The target is an S-type pyocin domain-containing protein from an unclassified Serratia.

Target sequence: MILSGIYGETNAKGKYSGRDYNTDQAGGPIQNLDWKTANIDQAGADKVRLHTGRFEDSPENKVMIDRLEKILQGKLQATDTDKRFYTHEIRELERYRALGIPDGTTPKNSYEVWNNTHTATLEDYQLSSDENLLYTPEALK

Starting nanobody, numbered sequentially: QVQLVETGGGLVQPGGSLRLSCTASGFSKSSTFSTWYRQAPGKQRELVAVITRGDSNTNYTDSVRGRFTISRDNTKNMVYLQMNSLKPEDTAVYYCNVKPRASWGQGTQVTVSS

Predicted structure:
Amino acid sequence: MILSGIYGETNAKGKYSGRDYNTDQAGGPIQNLDWKTANIDQAGADKVRLHTGRFEDSPENKVMIDRLEKILQGKLQATDTDKRFYTHEIRELERYRALGIPDGTTPKNSYEVWNNTHTATLEDYQLSSDENLLYTPEALK
Amino acid sequence: QVQLVETGGGLVQPGGSLRLSCTASGFSKSSTFSTWYRQAPGKQRELVAVITRGDSNTNYTDSVRGRFTISRDNTKNMVYLQMNSLKPEDTAVYYCNVKPRASWGQGTQVTVSS
């Protein structure tokens, strides 16, 4: 990775996301997934918490995770944004695992790993890079 | 919509210094990663520097390591690139990115020429 792209090498542009990434370092090929079918449960929320926790303080993720907890408690109805965030974080975790990155750790080339997996995950679900697709307005405030 | 404004570019002689600045309007919270990229005419855009929100990790492409320093000011929601010992090969349009996005700003031109 380091020597193959001293500039953070990329070899493709996401069809839906428009982002540059490296398809060989994205944790597998692009799938054709559907976030609308998400069933938010405790096991999935635990995976979301596991994956988001590898990153530093992220106020927007904290807001979305708090929403997932309320949804599990029956105190909040899941929106399309909640489903997209939930499925995205879980799928991104799957891509990290496929790259051999231990759960909860921060790899040395953390931005490059994140960029490649994040972009491929957007492509898995045919999403643009519009942050409002993954985060509520309150989370982005 | 998030709008990014890159400033601080200019014409300098080899060995000179510049400090680039990046502000994000319409966005009150910083992302986990803030980056600087550059693109020379006819070349691919390349990652130059990255910093995490907590300032705990920085990384650089090898060609700028030791000469460029990425930093951030969380109180002003600003990201900077201090560029020292500039070389002609650093000539490019420089772009910042503080959120995942499909579009880039206009960037700021850096030209290193005698």

All structures and binding outcomes here are computed, and none has been checked by experiment.

Relative to the starting design, the first reference, F33T/G54F/S56N probably binds far worse. The binder's F33, in CDR1, lies against target F55, S110, Y111 and W114, while G54 and S56 in CDR2 hydrogen bond to target E56. The variant has no reliable pose. Threonine likely covers too little of that aromatic patch, though the CDR2 replacements may share the blame.

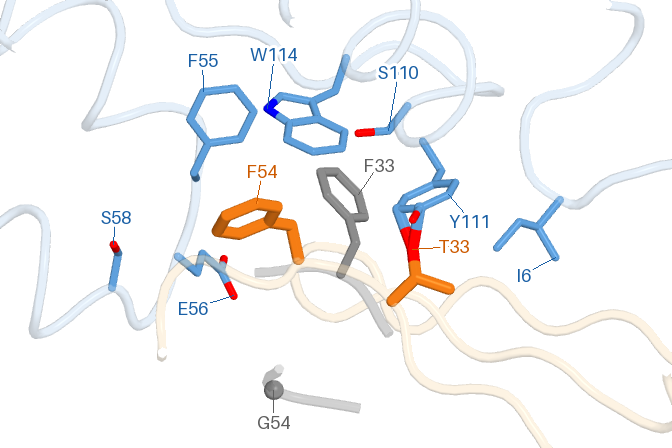
F33T and G54F near target F55, E56, Y111 and W114, with old side chains gray, new ones orange and target residues blue. The close-ups each come from a single predicted structure, whose polar contacts are dashed; the text counts only contacts that most of the models share.

F27M/S56K/A102H looks like a step backward in the predictions. In the reference, CDR1's F27 only grazes target L140, S56 bonds to target E56, and CDR3's A102 sits against target G18 with a backbone hydrogen bond to S129. Histidine may be too bulky there, but without a dependable pose the cause stays open.

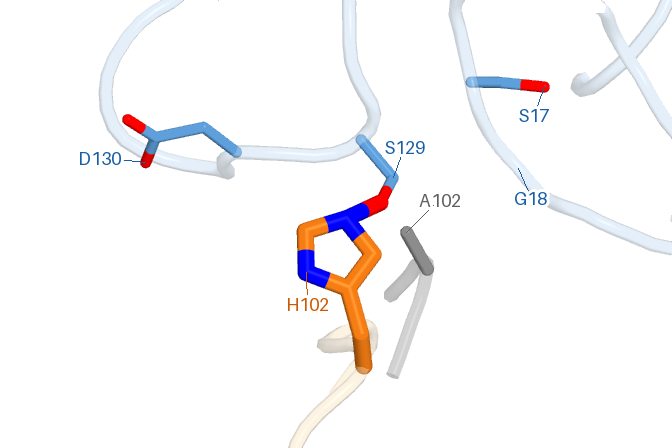
A102H beside target S17, G18, S129 and D130.

Evaluated next is T32R/S56K/P100W/R101T, which is predicted to bind far more strongly and becomes the reference. In CDR1, R32 keeps threonine's contact with target F55 and also reaches W114, plausibly because a long, flat-tipped arginine lies well against aromatic rings. In CDR3, W100 rests on target E131 where proline met W114, T101 only brushes R19, and the binder's K99 and A102 gain contacts with R19. K56 gives up the hydrogen bond to target E56, so that bond appears dispensable. No single replacement can be credited.

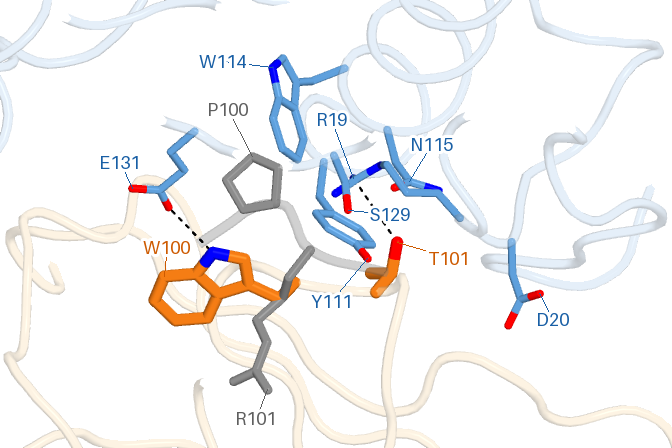
P100W and R101T among target R19, W114, N115 and E131.

In the R32L/F33S/T52R variant, predicted recognition of the target is much poorer, and no credible pose emerges. Leucine shortens the binder's reach toward target F55 and W114, and serine removes the ring that covers Y111 and W114. In CDR2, arginine could in principle pair with target E56, but may not fit where the small T52 bonds to it.

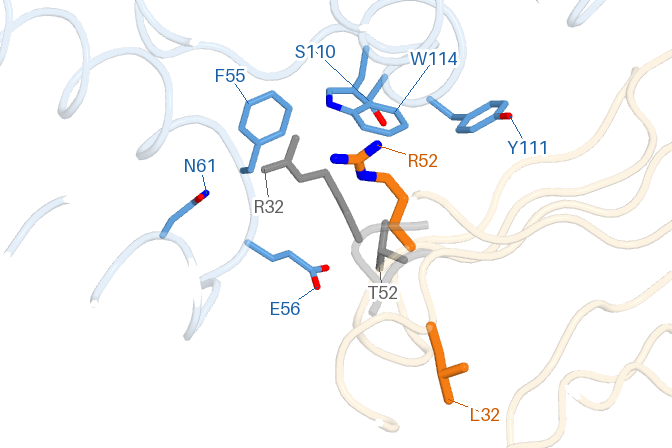
R32L and T52R near target F55, E56 and W114, with the two designs superimposed.

In our computational screen, R32M/T35F/N59I/T101L is predicted to weaken binding sharply. The reference has R32 on target F55 and W114, CDR1's T35 on Y111, CDR2's N59 on Y7 and T101 at the edge of R19. All the replacements are more hydrophobic, yet no convincing complex forms. Phenylalanine may crowd Y111, and methionine lacks arginine's charged tip.

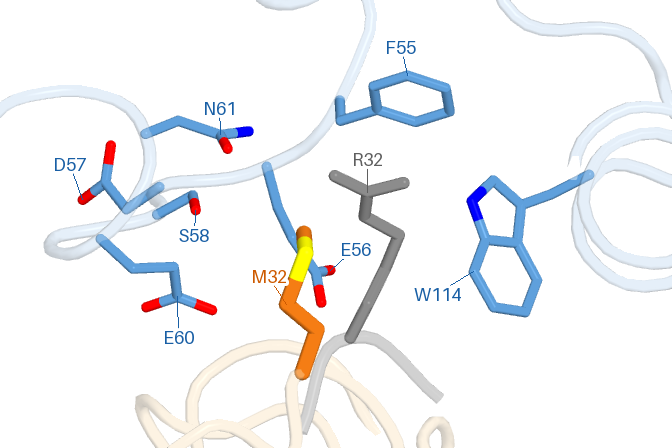
R32M with target F55, E56, E60 and W114.

Relative to the reference, R32W/F33V/R53H/K99G probably binds much worse, and its placement is uncertain. Both binder side chains on the aromatic patch change, and histidine is unlikely to preserve the salt bridge from CDR2's R53 to target E60. Glycine could keep K99's backbone bond to target R19, but may loosen CDR3.

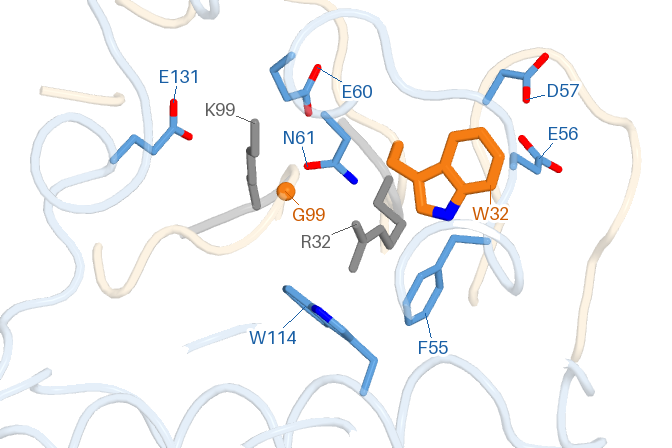
R32W and K99G near target F55, W114 and E131, with the two designs superimposed.

Honestly, K99D/W100N/A102V looks like a large improvement in predicted binding, and it is carried forward as the reference. D99 keeps the backbone bond to target R19 and adds contact with W114. Where tryptophan leaned on target E131, N100 hydrogen bonds to N115 and the backbone of D20, and its own backbone bonds to R19. V102 stays against target G18 and R19. The binder loses K29's contacts with target K141 and T52's packing on E56. A compact polar side chain seems to suit position 100, although these replacements are not tested separately.

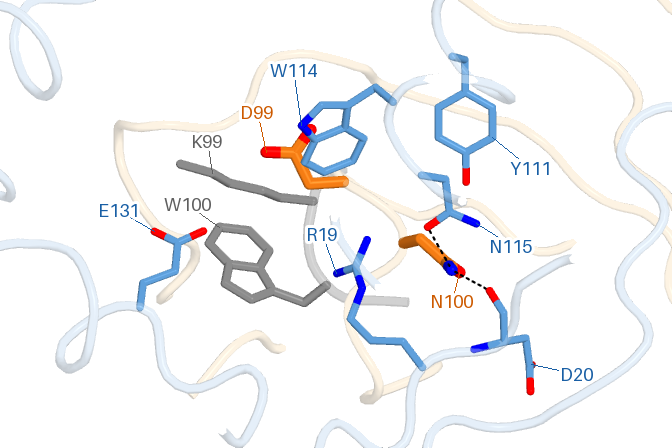
W100N and K99D among target R19, D20, W114 and N115, with the two designs superimposed.

Evaluated against this reference, S28N/R32E/T35I is expected to bind far more weakly. The binder's S28, in CDR1, hydrogen bonds to target E131, R32 spans F55 and W114, and T35 touches Y111. No trustworthy pose remains. Reversing the charge at 32 is a plausible cause, since the surrounding target surface is rich in glutamates.

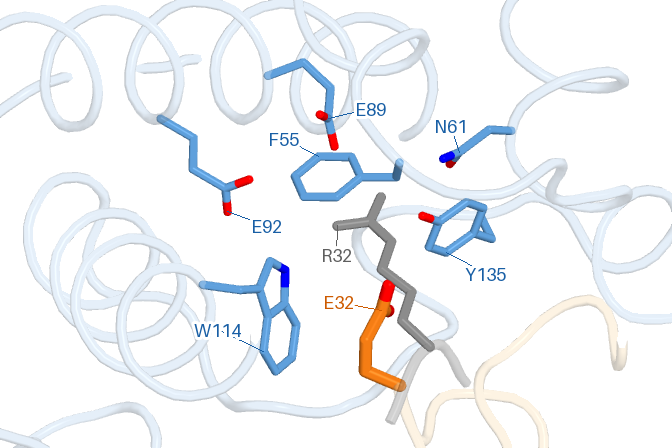
R32E near target F55, E89, E92 and W114.

In the R32S/R53S/D99E variant, modelled recognition is far poorer, with no well-defined complex. Serine is probably too short either to span target F55 and W114 from position 32 or to reach E60 from 53, and it has no charge for a salt bridge. Glutamate is a milder change, lengthening the acidic side chain that meets target W114.

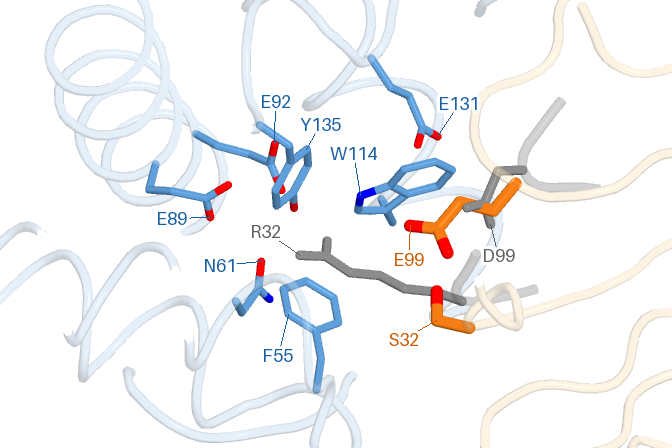
R32S and D99E near target F55, W114 and E131, with the two designs superimposed.

The screen predicts that R32K/F33L/G54S/D99E weakens binding greatly. The replacements look conservative, but the model finds no secure pose. Lysine keeps the charge and leucine the hydrophobicity, yet both lose the flat groups that may matter against target F55, Y111 and W114. Any effect on G54's backbone bond to target E56, or D99's to R19, cannot be read.

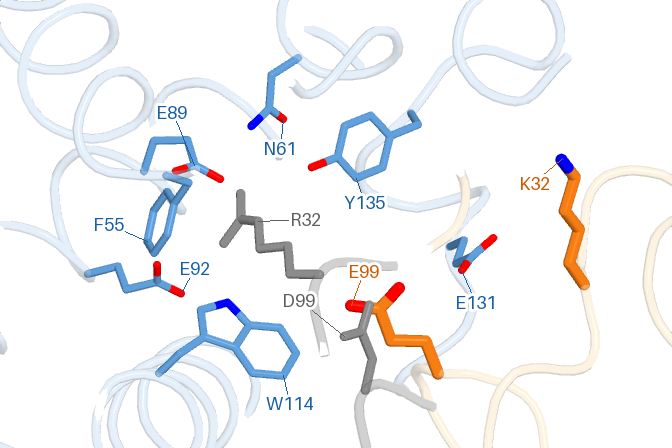
D99E and R32K near target F55, W114 and E131.

Relative to the reference, K29L/S30N/N59Q probably binds far worse and cannot be placed reliably. In CDR1, K29 lies against target E60 and S30 just brushes it, while the binder's N59 packs against and hydrogen bonds to target Y7. Leucine removes a positive charge beside an acid, and glutamine may overshoot Y7, so even these peripheral positions could matter.

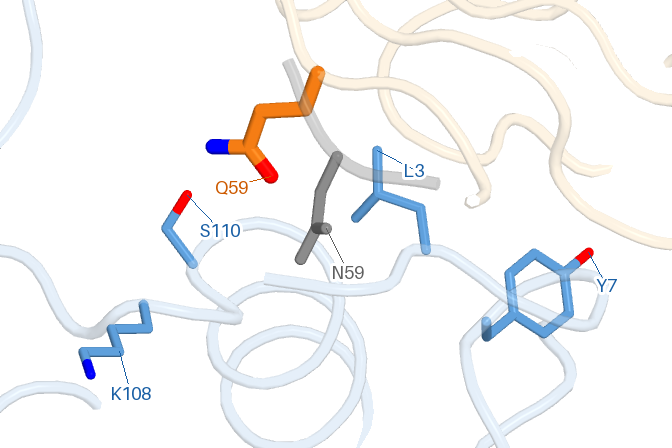
N59Q near target Y7, K108 and S110.

R32K/T35P/R53N looks like a step backward in predicted binding. K32 holds target F55 but misses W114, P35 still meets Y111, and N53 loses both the salt bridge to E60 and the backbone bond to E56. Across the interface, the binder's N100 lets go of target D20 and N115. New contacts from binder S30, Y37 and T52 apparently do not compensate. Positive charge alone seems not to reproduce what R32 does.

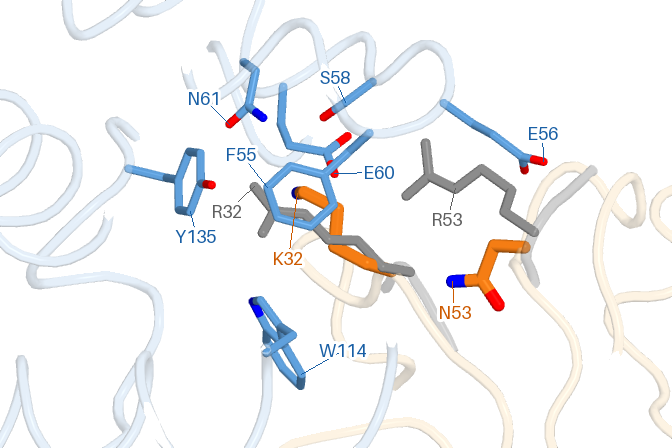
R32K and R53N with target F55, E56, E60 and W114.

Evaluated next, S30R/F33E/N100Q is predicted to bind much more weakly, without a dependable pose. S30 has little contact to lose, but glutamate at 33 puts a charge where phenylalanine covers target Y111 and W114. Glutamine's extra length may also spoil N100's hydrogen bonds to target D20 and N115.

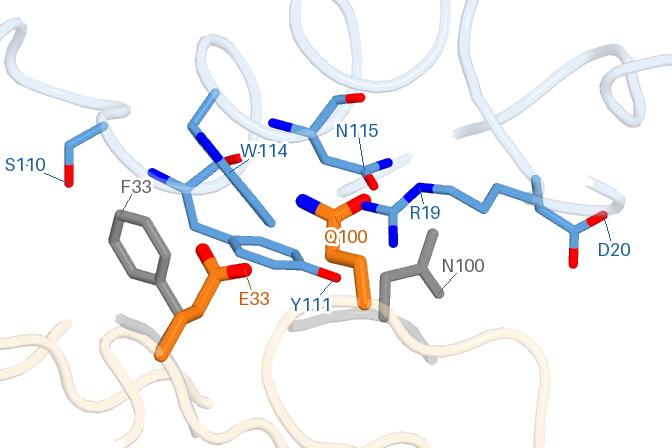
N100Q and F33E near target D20, Y111, W114 and N115, with the two designs superimposed.

In the S30A/V50I/T52P variant, computed recognition is far poorer, and the binding mode is unresolved. S30 is marginal, whereas CDR2's V50 sits against target Y111 and T52 hydrogen bonds to E56. Isoleucine may overfill the space by Y111. Proline cannot donate a hydrogen bond and could also distort the loop that carries R53.

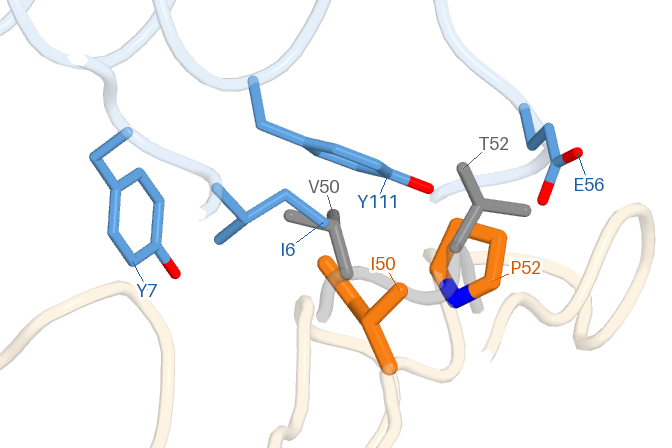
V50I and T52P near target Y7, E56 and Y111.

In our screen, S30T/T52N/G54S is predicted to strengthen binding, and it becomes the reference. T30, like serine, only skims target E60. N52 rests on target E56 without threonine's hydrogen bond, and S54 loses glycine's backbone bond to the same residue. These contacts do not explain the gain. They do suggest that neither bond is essential, and that G54S alone is unlikely to account for the earlier loss with R32K/F33L/G54S/D99E.

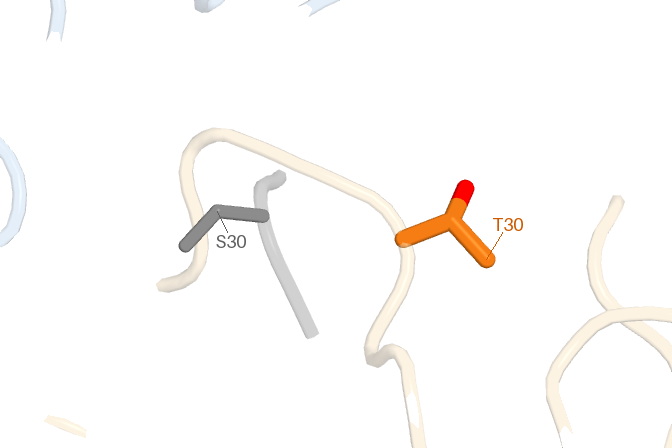
S30T with the two designs superimposed and no target residue close enough to draw.

Relative to the reference, S28R/R53Y/S54Y/D99E probably binds far worse. The pose shifts, and R28 only grazes target L140, where serine packed. Y53 has no stable target contact, forfeiting arginine's hydrogen bonds to E56 and D57 and its salt bridge with E60. Y54 settles on target E56, while the binder's R32 leaves W114 to pair with E56, and framework L47 loses target Y7. E99 keeps aspartate's contacts, so the loss of R53 is the likelier cause.

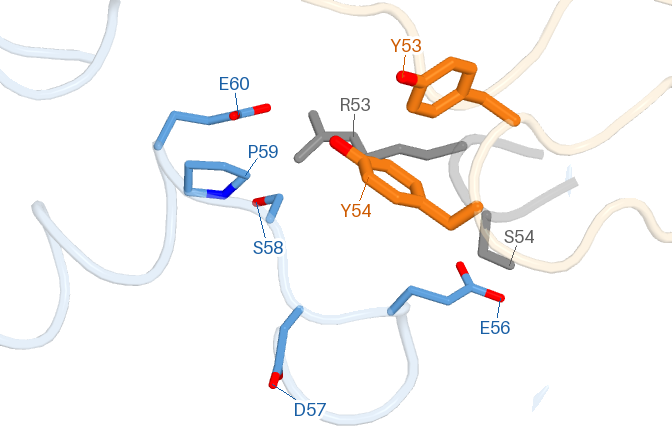
R53Y and S54Y beside target E56, D57, P59 and E60.

The best design overall is the reference established by S30T/T52N/G54S. It differs from the start by S30T/T32R/T52N/G54S/S56K/K99D/P100N/R101T/A102V, has a confidently modelled interface and is predicted to bind far better.

Final sequence: QVQLVETGGGLVQPGGSLRLSCTASGFSKTSRFSTWYRQAPGKQRELVAVINRSDKNTNYTDSVRGRFTISRDNTKNMVYLQMNSLKPEDTAVYYCNVDNTVSWGQGTQVTVSS

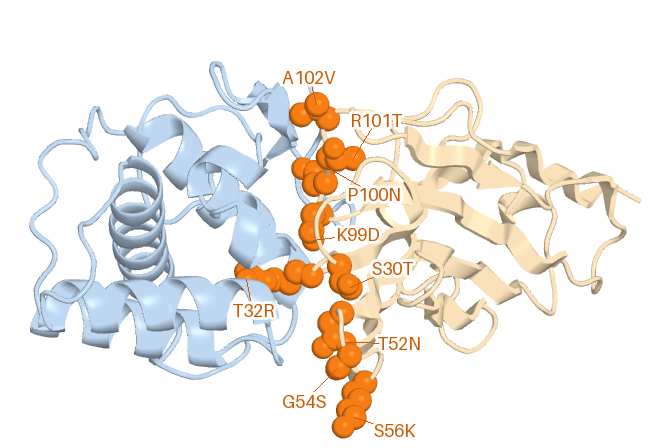
The final complex, with the target pale blue, the binder pale orange and side chains that differ from the start as orange spheres.

The predictions favor a binder that covers the target's aromatic patch, with arginine at 32 across F55 and W114 and phenylalanine at 33 on Y111 and W114. Binder T35, Y37, L47 and V50 surround target Y111, while L47, N59 and T61 meet Y7. The acidic stretch of target E56, D57 and E60 favors arginine at 53, with small polar neighbors at 52 and 54. In CDR3, the favored set is aspartate at 99 against target W114, asparagine at 100 bonding to R19, D20 and N115, and valine at 102 on G18 and R19.

The predictions argue against replacing R32, F33 or R53, even conservatively, and against adding bulk at 35 or 50 beside target Y111. Every variant that does so fares worse, but each carries several replacements, so these are patterns across trials and not isolated effects.